The target was Protein piccolo, a presynaptic scaffolding protein of bony vertebrates, and the sequence used may represent a single domain. The site lay mostly on β-strands, with adjoining loops and a little helix.

Target sequence: MGEIKIALKKEIKTEGDQLVLEILQCRNITYKFKSPDHLPDLYVKLYVVNIATQKRIIKKKTRVCRHDREPSFNETFRFCMNPAGHSLQLFLVSNAGKFVKKTLIGEAYVWLDKVDLRKRVVSWHKLLASTAQIHS

Starting nanobody: QVQLQESGGGLVQAGGSLRLSCKASGIILSILMVTWYRQAPGKERELVALIYPGNPPYTVDSVKGRFTISRDNVQNTVYLEMNNLKPEDTAVYYCNAKLGFLGPPYWGQGTQVTVSS

Here is the predicted structure of the unmutated complex.
């Protein structure tokens, strides 16, 4: 359903380690909107999940990028946590309005244990199709 | 109707190997997040390995290098290869499947693995 570009690193600070996540941009969105000239309002919802328990320990979302099929968010999120044993879940969401159910465009799942967080790692991830409803 | 059936459990000596299978009917495993869990007596269910489309397979640290999860799309089956088994691997092993992370979970009935010293 498209691709999402993110950056990840771990920063060591006096008060403890931080996971730093940048939600950069999306491209090649192949979702079939209502019309071919429709320019969607898109945002990313994200969760950090403990893999062993499957519990979502962090929930965040980006600002809405309006009327853009290739949004650039360029948002940074910082979490005071140890990223070991955790995953990142990303959902690209179409915001159709305050009183309309939001549409899930696609999802990506990233194993934080498979990323070398000692340096800033920038990567594209495929957004896979999903039929699940998004809870706001 | 969705059904998951685990098989391949049994009694094995420490250092031995088993291959568990999770065969599905009524749902296609190749598009799902498929997870192996295990539960020893008196303990909580714990994740062991998972496979999700577009990602490499994942195993928890306690079984890394010993267990491998894989998928056979033709047979609609997910496997857990277990090598160098230890007594602490003794548990009932469960297969779980979900459509993405937000989908409803489907569970098998479990298969017993017993590793003798």
């Amino acid at each position: 359903m498209g691709e999402i570009k993110i950056a990840l690193k771990k920063e060591i600070k006096t008060e403890g380690d931080q996971l730093v996540l940048e939600i950069l941009q999306c491209r090649n969105i192949t979702y079939k909107f209502k019309s071919p000239d429709h320019l969607p309002d898109l945002y990313v919802k994200l969760y950090v999940v403990n893999i062993a328990t499957q519990k979502r320990i962090i929930k965040k979302k980006t600002r809405v990028c309006r009327h853009d099929r290739e949004p650039s968010f360029n948002e940074t999120f910082r979490f005071c946590m140890n990223p070991a044993g955790h995953s990142l879940q990303l959902f690209l969401v179409s915001n159709a309005g305050k009183f309309v159910k939001k549409t899930l465009i696609g999802e990506a799942y990233v194993w934080l244990d498979k990323v070398d967080l000692r340096k800033r790692v920038v990567s594209w991830h495929k957004l896979l199709a999903s039929t699940a409803q998004i809870h706001s | 109707q969705v059904q998951l059936q685990e098989s391949g459990g049994g009694l094995v000596q420490a250092g031995g190997s088993l291959r568990l299978s999770c065969k599905a009917s009524g749902i296609i495993l190749s598009i799902l997040m498929v997870t192996w869990y295990r539960q020893a007596p008196g303990k909580e269910r714990e994740l062991v390995a998972l496979i999700y489309p577009g990602n490499p397979p994942y195993t928890v640290d306690s079984v890394k290098g010993r267990f491998t999860i894989s998928r056979d799309n033709v047979q609609n089956t997910v496997y857990l290869e277990m090598n160098n088994l230890k007594p602490e691997d003794t548990a009932v092993y469960y297969c779980n499947a979900k459509l993405g992370f937000l989908g409803p979970p489907y569970w098998g009935q479990g298969t017993q693995v017993t590793v003798s010293s």

All structures and outcomes described here were predicted by computation, and none was measured experimentally. Numbering runs sequentially along each chain rather than by an antibody scheme. Every mutation was made in the nanobody, on the baseline, meaning the best design so far.

Y52R/P57L/F101Q scored far below the starting design. In CDR2, Tyr52 had rested against target Tyr109, Trp111 and Leu128, while Pro57 only grazed the surface. In CDR3, Phe101 had contacted target Val49, Arg56, Gln89 and Tyr109. The variant could not be placed reliably. Trading two rings for flexible polar chains plausibly cost packing, though no single mutation could be blamed.

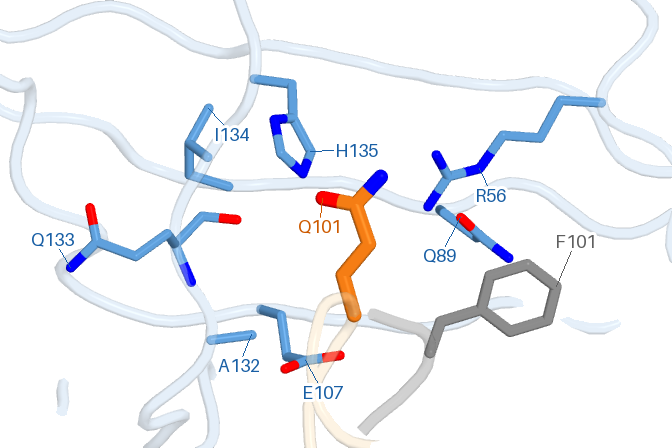
F101Q overlaid on the baseline pose near target Arg56, Gln89 and Glu107, with the old side chain gray, the new one orange and target residues blue. Only one of the repeated predictions is pictured each time, with dashes for its possible hydrogen bonds; the text counts only contacts that most of the models share.

L50S/N55I/L99N scored level with the baseline and was not kept. Ser50 still touched target Trp111, and Asn99 turned a packing contact with target Thr131 into a hydrogen bond. Ile55 gave up the hydrogen bond from Asn55 to the backbone of target Tyr109 and lay against that residue instead. Binder Tyr52 and Pro56 stopped packing against Trp111, so gains and losses may have cancelled.

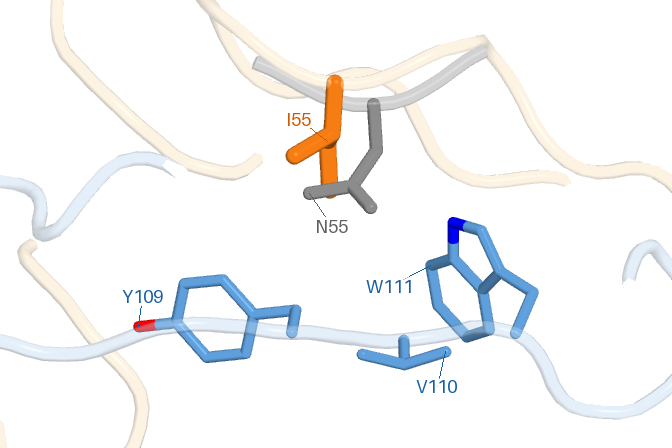
N55I beside target Tyr109, Val110 and Trp111.

L32Y/P105D was predicted to impair binding. Neither Leu32 in CDR1 nor Pro105 in CDR3 had made a lasting contact, and the variant's placement was uncertain, so contacts did not explain the loss. An effect on loop shape was possible.

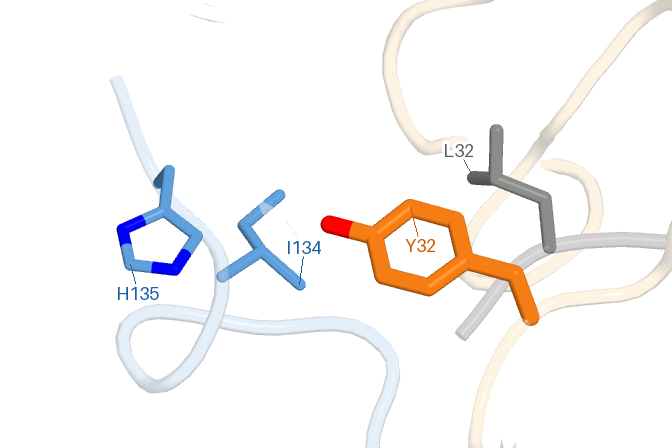
L32Y with target Ile134 and His135.

M33L/P53L/Y58F made little predicted difference, and the baseline stayed. Leu33 lost the faint contact of Met33 with target Gln54, while Leu53 settled against target Leu128. Phe58 kept a ring against target Ile51 and Trp111 but, lacking the hydroxyl, lost the hydrogen bond to target Asp113. That bond seemed dispensable in this combination.

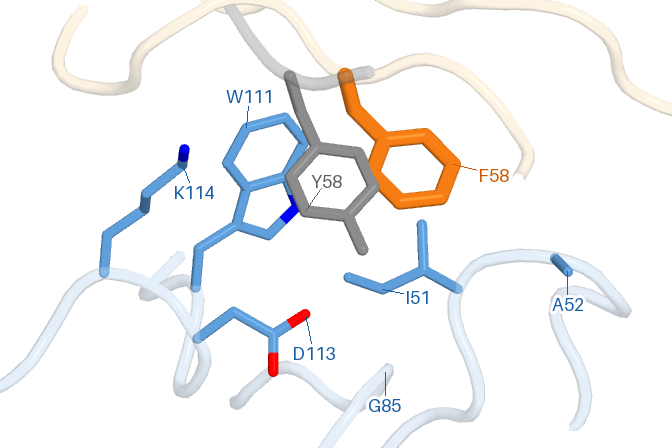
Y58F among target Ile51, Trp111 and Asp113.

Y58I gave a predicted loss. This lone mutation removed the tyrosine that lay against target Ile51 and Trp111 and bonded to Asp113, and no dependable pose emerged. Set beside the phenylalanine variant, it suggested that a short, branched side chain could not cover the surface reached by a flat ring.

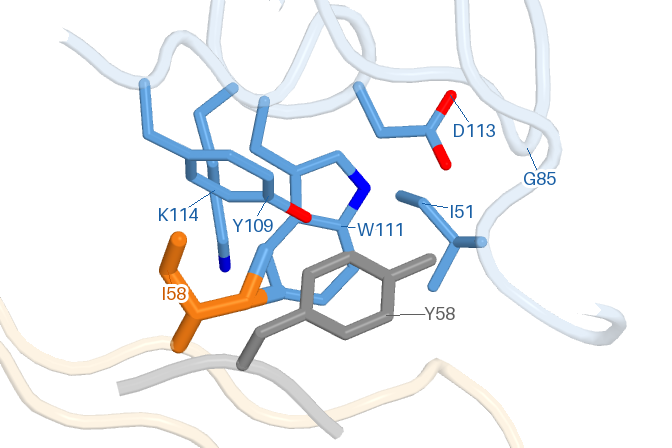
Y58I among target Ile51, Trp111 and Asp113.

G54Y/N55M scored far above the baseline and replaced it. Gly54 had made no stable contact, whereas Tyr54 reached target Lys126 and Leu128, whose aliphatic carbons offer a good bed for a ring. Met55 exchanged the hydrogen bond to the target backbone for packing across target Tyr109, Val110 and Trp111. Binder Pro53 also closed onto Leu128 as Tyr52 left it. Broader nonpolar coverage probably drove the gain, but the two mutations were not tested separately.

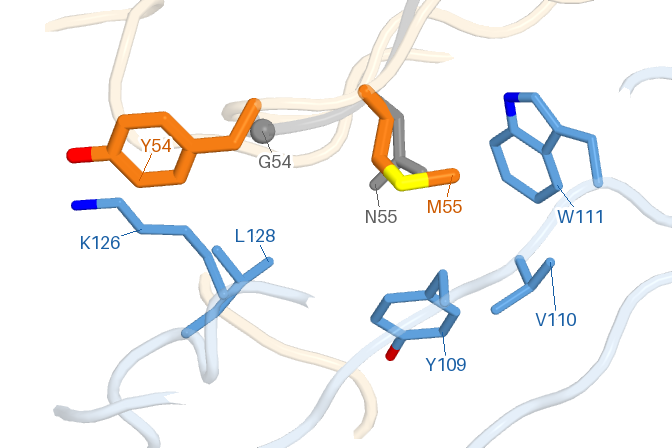
G54Y/N55M with target Tyr109, Val110, Trp111, Lys126 and Leu128.

Y58L/L99S/G100R brought a large predicted loss. Leu99 and Gly100 had only brushed target Thr131 and Glu107, respectively, and the variant had no trustworthy pose. Losing the Tyr58 ring from target Ile51 and Trp111 fitted the earlier isoleucine result, although a bulky arginine in place of glycine might also have distorted CDR3.

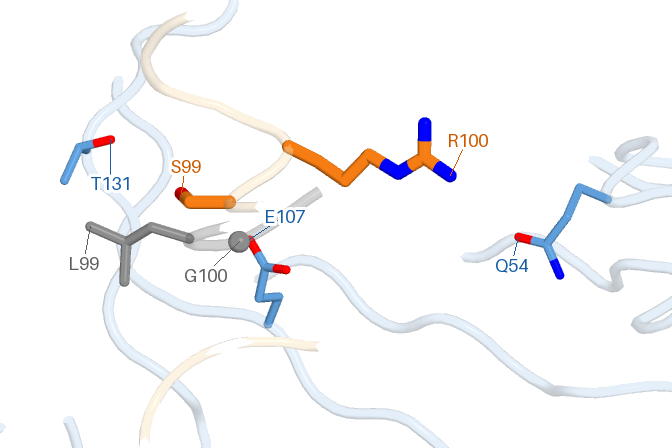
L99S/G100R overlaid on the baseline pose, with target Gln54, Glu107 and Thr131.

L50V/Y54F/Y58F was predicted to impair binding severely. It shortened Leu50, which had touched target Trp111, and removed the hydroxyls from Tyr54, beside target Lys126, and Tyr58, bonded to target Asp113. Without a reliable pose, the cause stayed unresolved. Phe58 had been tolerated earlier, which pointed toward the other mutations or the combination, conservative as each looked.

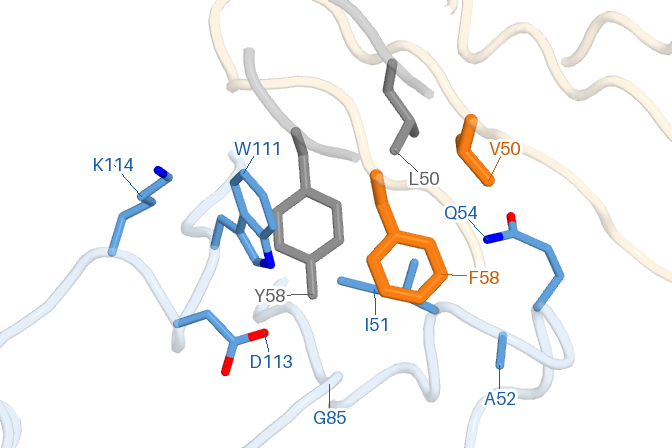
L50V/Y58F near target Ile51, Trp111 and Asp113.

L102H scored above the baseline and was carried forward. Leu102 had been packing only against target Ala132, and His102 held that contact while adding target Phe91. Here the credit belonged to one mutation. The imidazole probably suited the position because it can meet an aromatic neighbour while remaining comfortable in water.

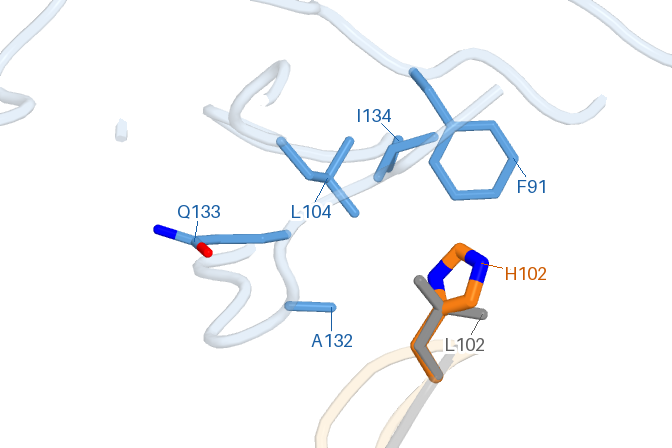
L102H with target Phe91, Ala132 and Ile134.

M33N/M55N/F101Y produced a predicted gain and became the baseline. Met33 had leaned on target Tyr109, and Asn33 hydrogen-bonded to it. The restored Asn55 recovered its bond to the backbone of that tyrosine while giving up target Val110. Tyr101 matched phenylalanine, contacting target Arg56, Gln89 and Phe91 and bonding through its backbone to Glu107. The polar contacts with Tyr109 offered a likely explanation, though none was isolated. Methionine at binder position 55 was evidently not required in this setting.

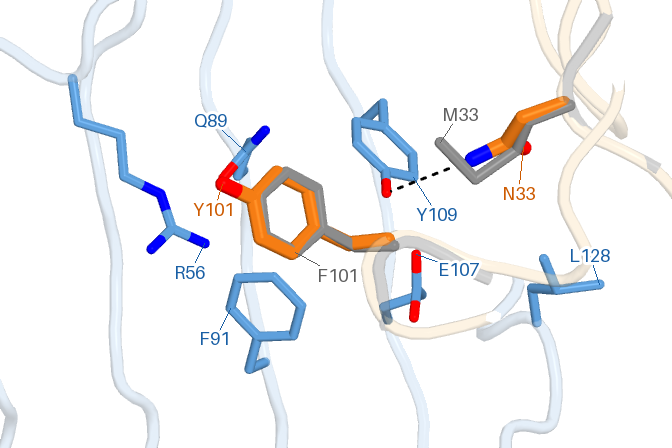
M33N/F101Y with target Arg56, Gln89, Phe91, Glu107 and Tyr109.

Y101A left the prediction essentially unchanged, and Tyr101 was retained. Ala101 lost target Arg56 and Gln89 but still touched Phe91, and its backbone bonded to target Tyr109 as well as Glu107. Binder His102 came away from target Ala132. The main chain at position 101 therefore appeared more important than the ring, or else the added bond made up for lost packing.

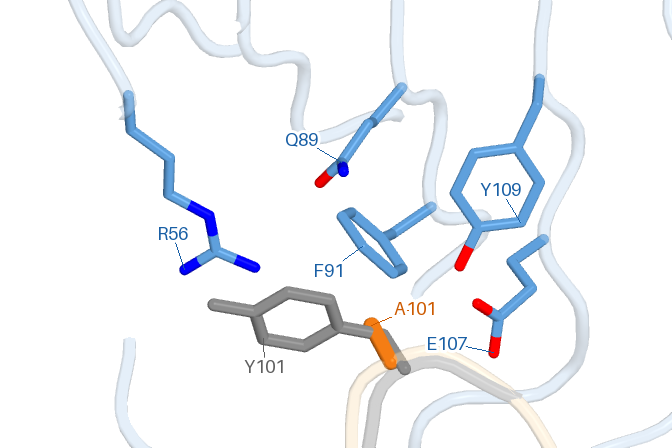
Y101A among target Arg56, Gln89, Phe91, Glu107 and Tyr109.

P56M/G100I scored far below the baseline. Pro56 had nestled against target Trp111 and Lys114, with a hydrogen bond from its backbone to the tryptophan, while Gly100 skimmed target Glu107, Tyr109 and Leu128. The new contacts could not be read with confidence. Proline restrains a backbone and glycine permits unusual turns, so either replacement could have reshaped its loop.

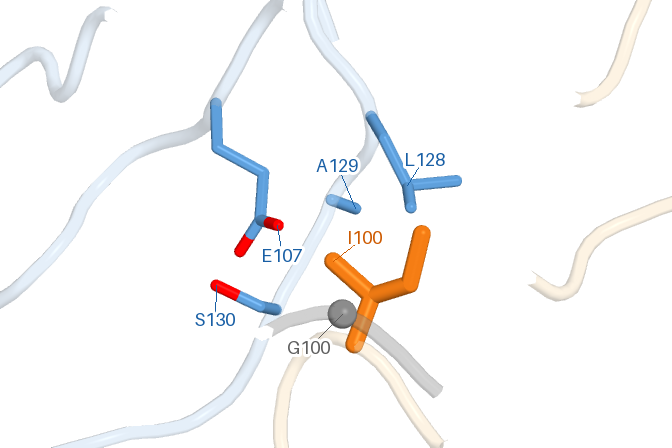
G100I overlaid on the baseline pose near target Glu107, Leu128, Ala129 and Ser130.

For Y52I/L99W/G100N, the predicted loss was large. Ile52 still touched target Tyr109 and Trp111, Trp99 found no steady partner, and Asn100 gained a hydrogen bond to the backbone of target Ser130. However, binder Asn33 and Asn55 both lost their bonds to Tyr109, and Pro56 left target Lys114. A new bond at the edge apparently could not repay disruption at the centre.

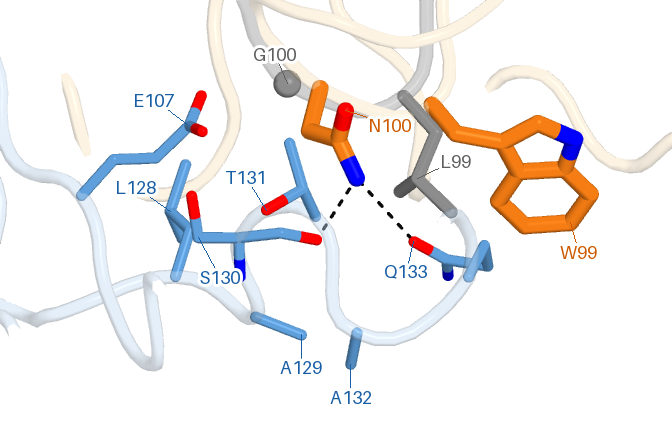
L99W/G100N with target Glu107, Ala129, Ser130 and Thr131.

Y52H/N55T was predicted to impair binding sharply. His52 kept the tyrosine's partners, target Tyr109 and Trp111, with a smaller, more polar ring. Thr55 held on to Trp111 but lost both its packing and its hydrogen bond with Tyr109, and binder Val60 left target Ala52. Isoleucine and methionine at position 55 had also lacked the bond, yet both had packed against Tyr109. Losing that residue altogether may have mattered, as may the change of ring.

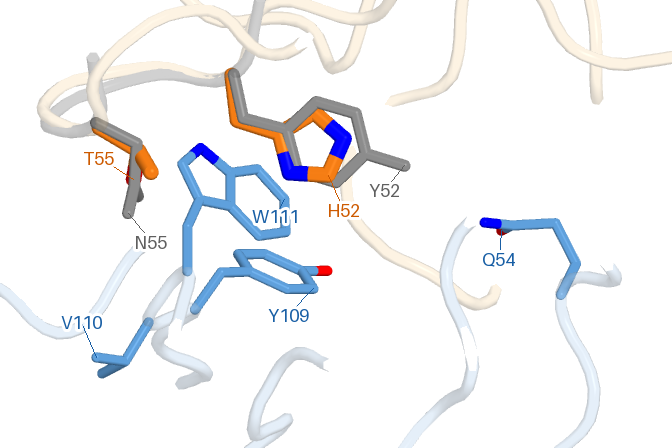
Y52H/N55T beside target Tyr109, Val110 and Trp111.

L50K/Y101R came out far below the baseline. Leu50 had lain against target Trp111, and Tyr101 against target Arg56, Gln89 and Phe91. No convincing pose was found. Since alanine had been tolerated at 101, ring loss alone was an unlikely cause. Positive charge beside Arg56, or in the nonpolar contact at Trp111, was more plausible.

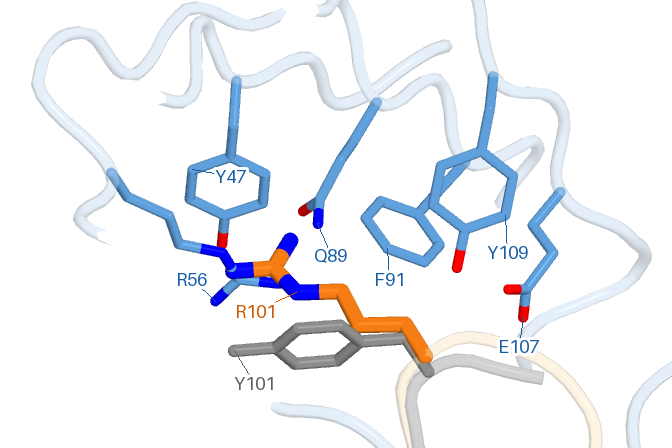
Y101R overlaid on the baseline pose near target Arg56, Gln89, Phe91 and Glu107.

L50Y/G100A/Y101N led to a steep predicted loss. Its binding mode was too uncertain to interpret. Tyrosine may have crowded target Trp111 where leucine had fitted, or the CDR3 mutations may have displaced the backbone that bonded to target Glu107.

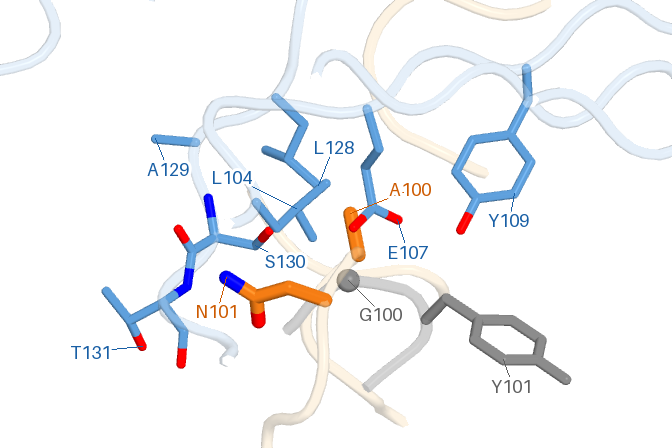
G100A/Y101N overlaid on the baseline pose near target Glu107, Tyr109 and Leu128.

The best design overall carried M33N/G54Y/F101Y/L102H, with position 55 back at its original asparagine. It scored far above the start, and its interface was predicted with confidence.

Final nanobody: QVQLQESGGGLVQAGGSLRLSCKASGIILSILNVTWYRQAPGKERELVALIYPYNPPYTVDSVKGRFTISRDNVQNTVYLEMNNLKPEDTAVYYCNAKLGYHGPPYWGQGTQVTVSS

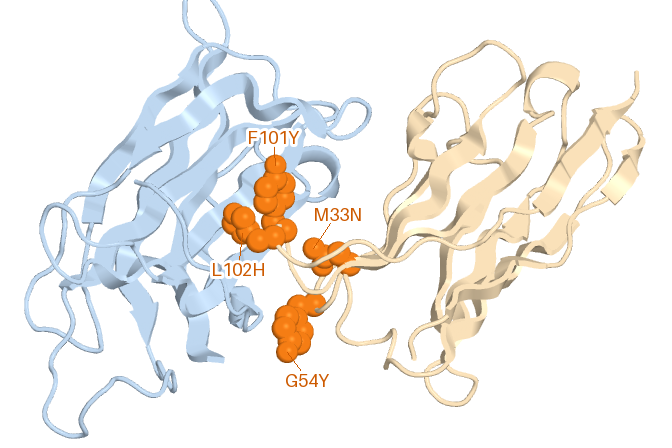
The whole final complex, with the target pale blue, the binder pale orange and side chains that differ from the start as orange spheres.

The predictions favored a binder that wrapped CDR2 around target Tyr109 and Trp111. Binder Leu50, Tyr52 and Pro56 supplied packing there, while the short amides of Asn55 and, from CDR1, Asn33 hydrogen-bonded to Tyr109. Aromatic side chains were preferred on either flank: Tyr54 against target Lys126 and Leu128, and Tyr58 against target Ile51, Trp111 and Asp113. In CDR3, histidine at 102 suited target Phe91, and position 101 kept its backbone bond to target Glu107 with either a ring or alanine.

The clearest thing to avoid was an aliphatic replacement for binder Tyr58. The predictions also disfavored every variant that replaced Tyr52, Pro56 or Gly100, put lysine or tyrosine at 50, or put glutamine, asparagine or arginine at 101. Those mutations always came with others, so each warning remained provisional.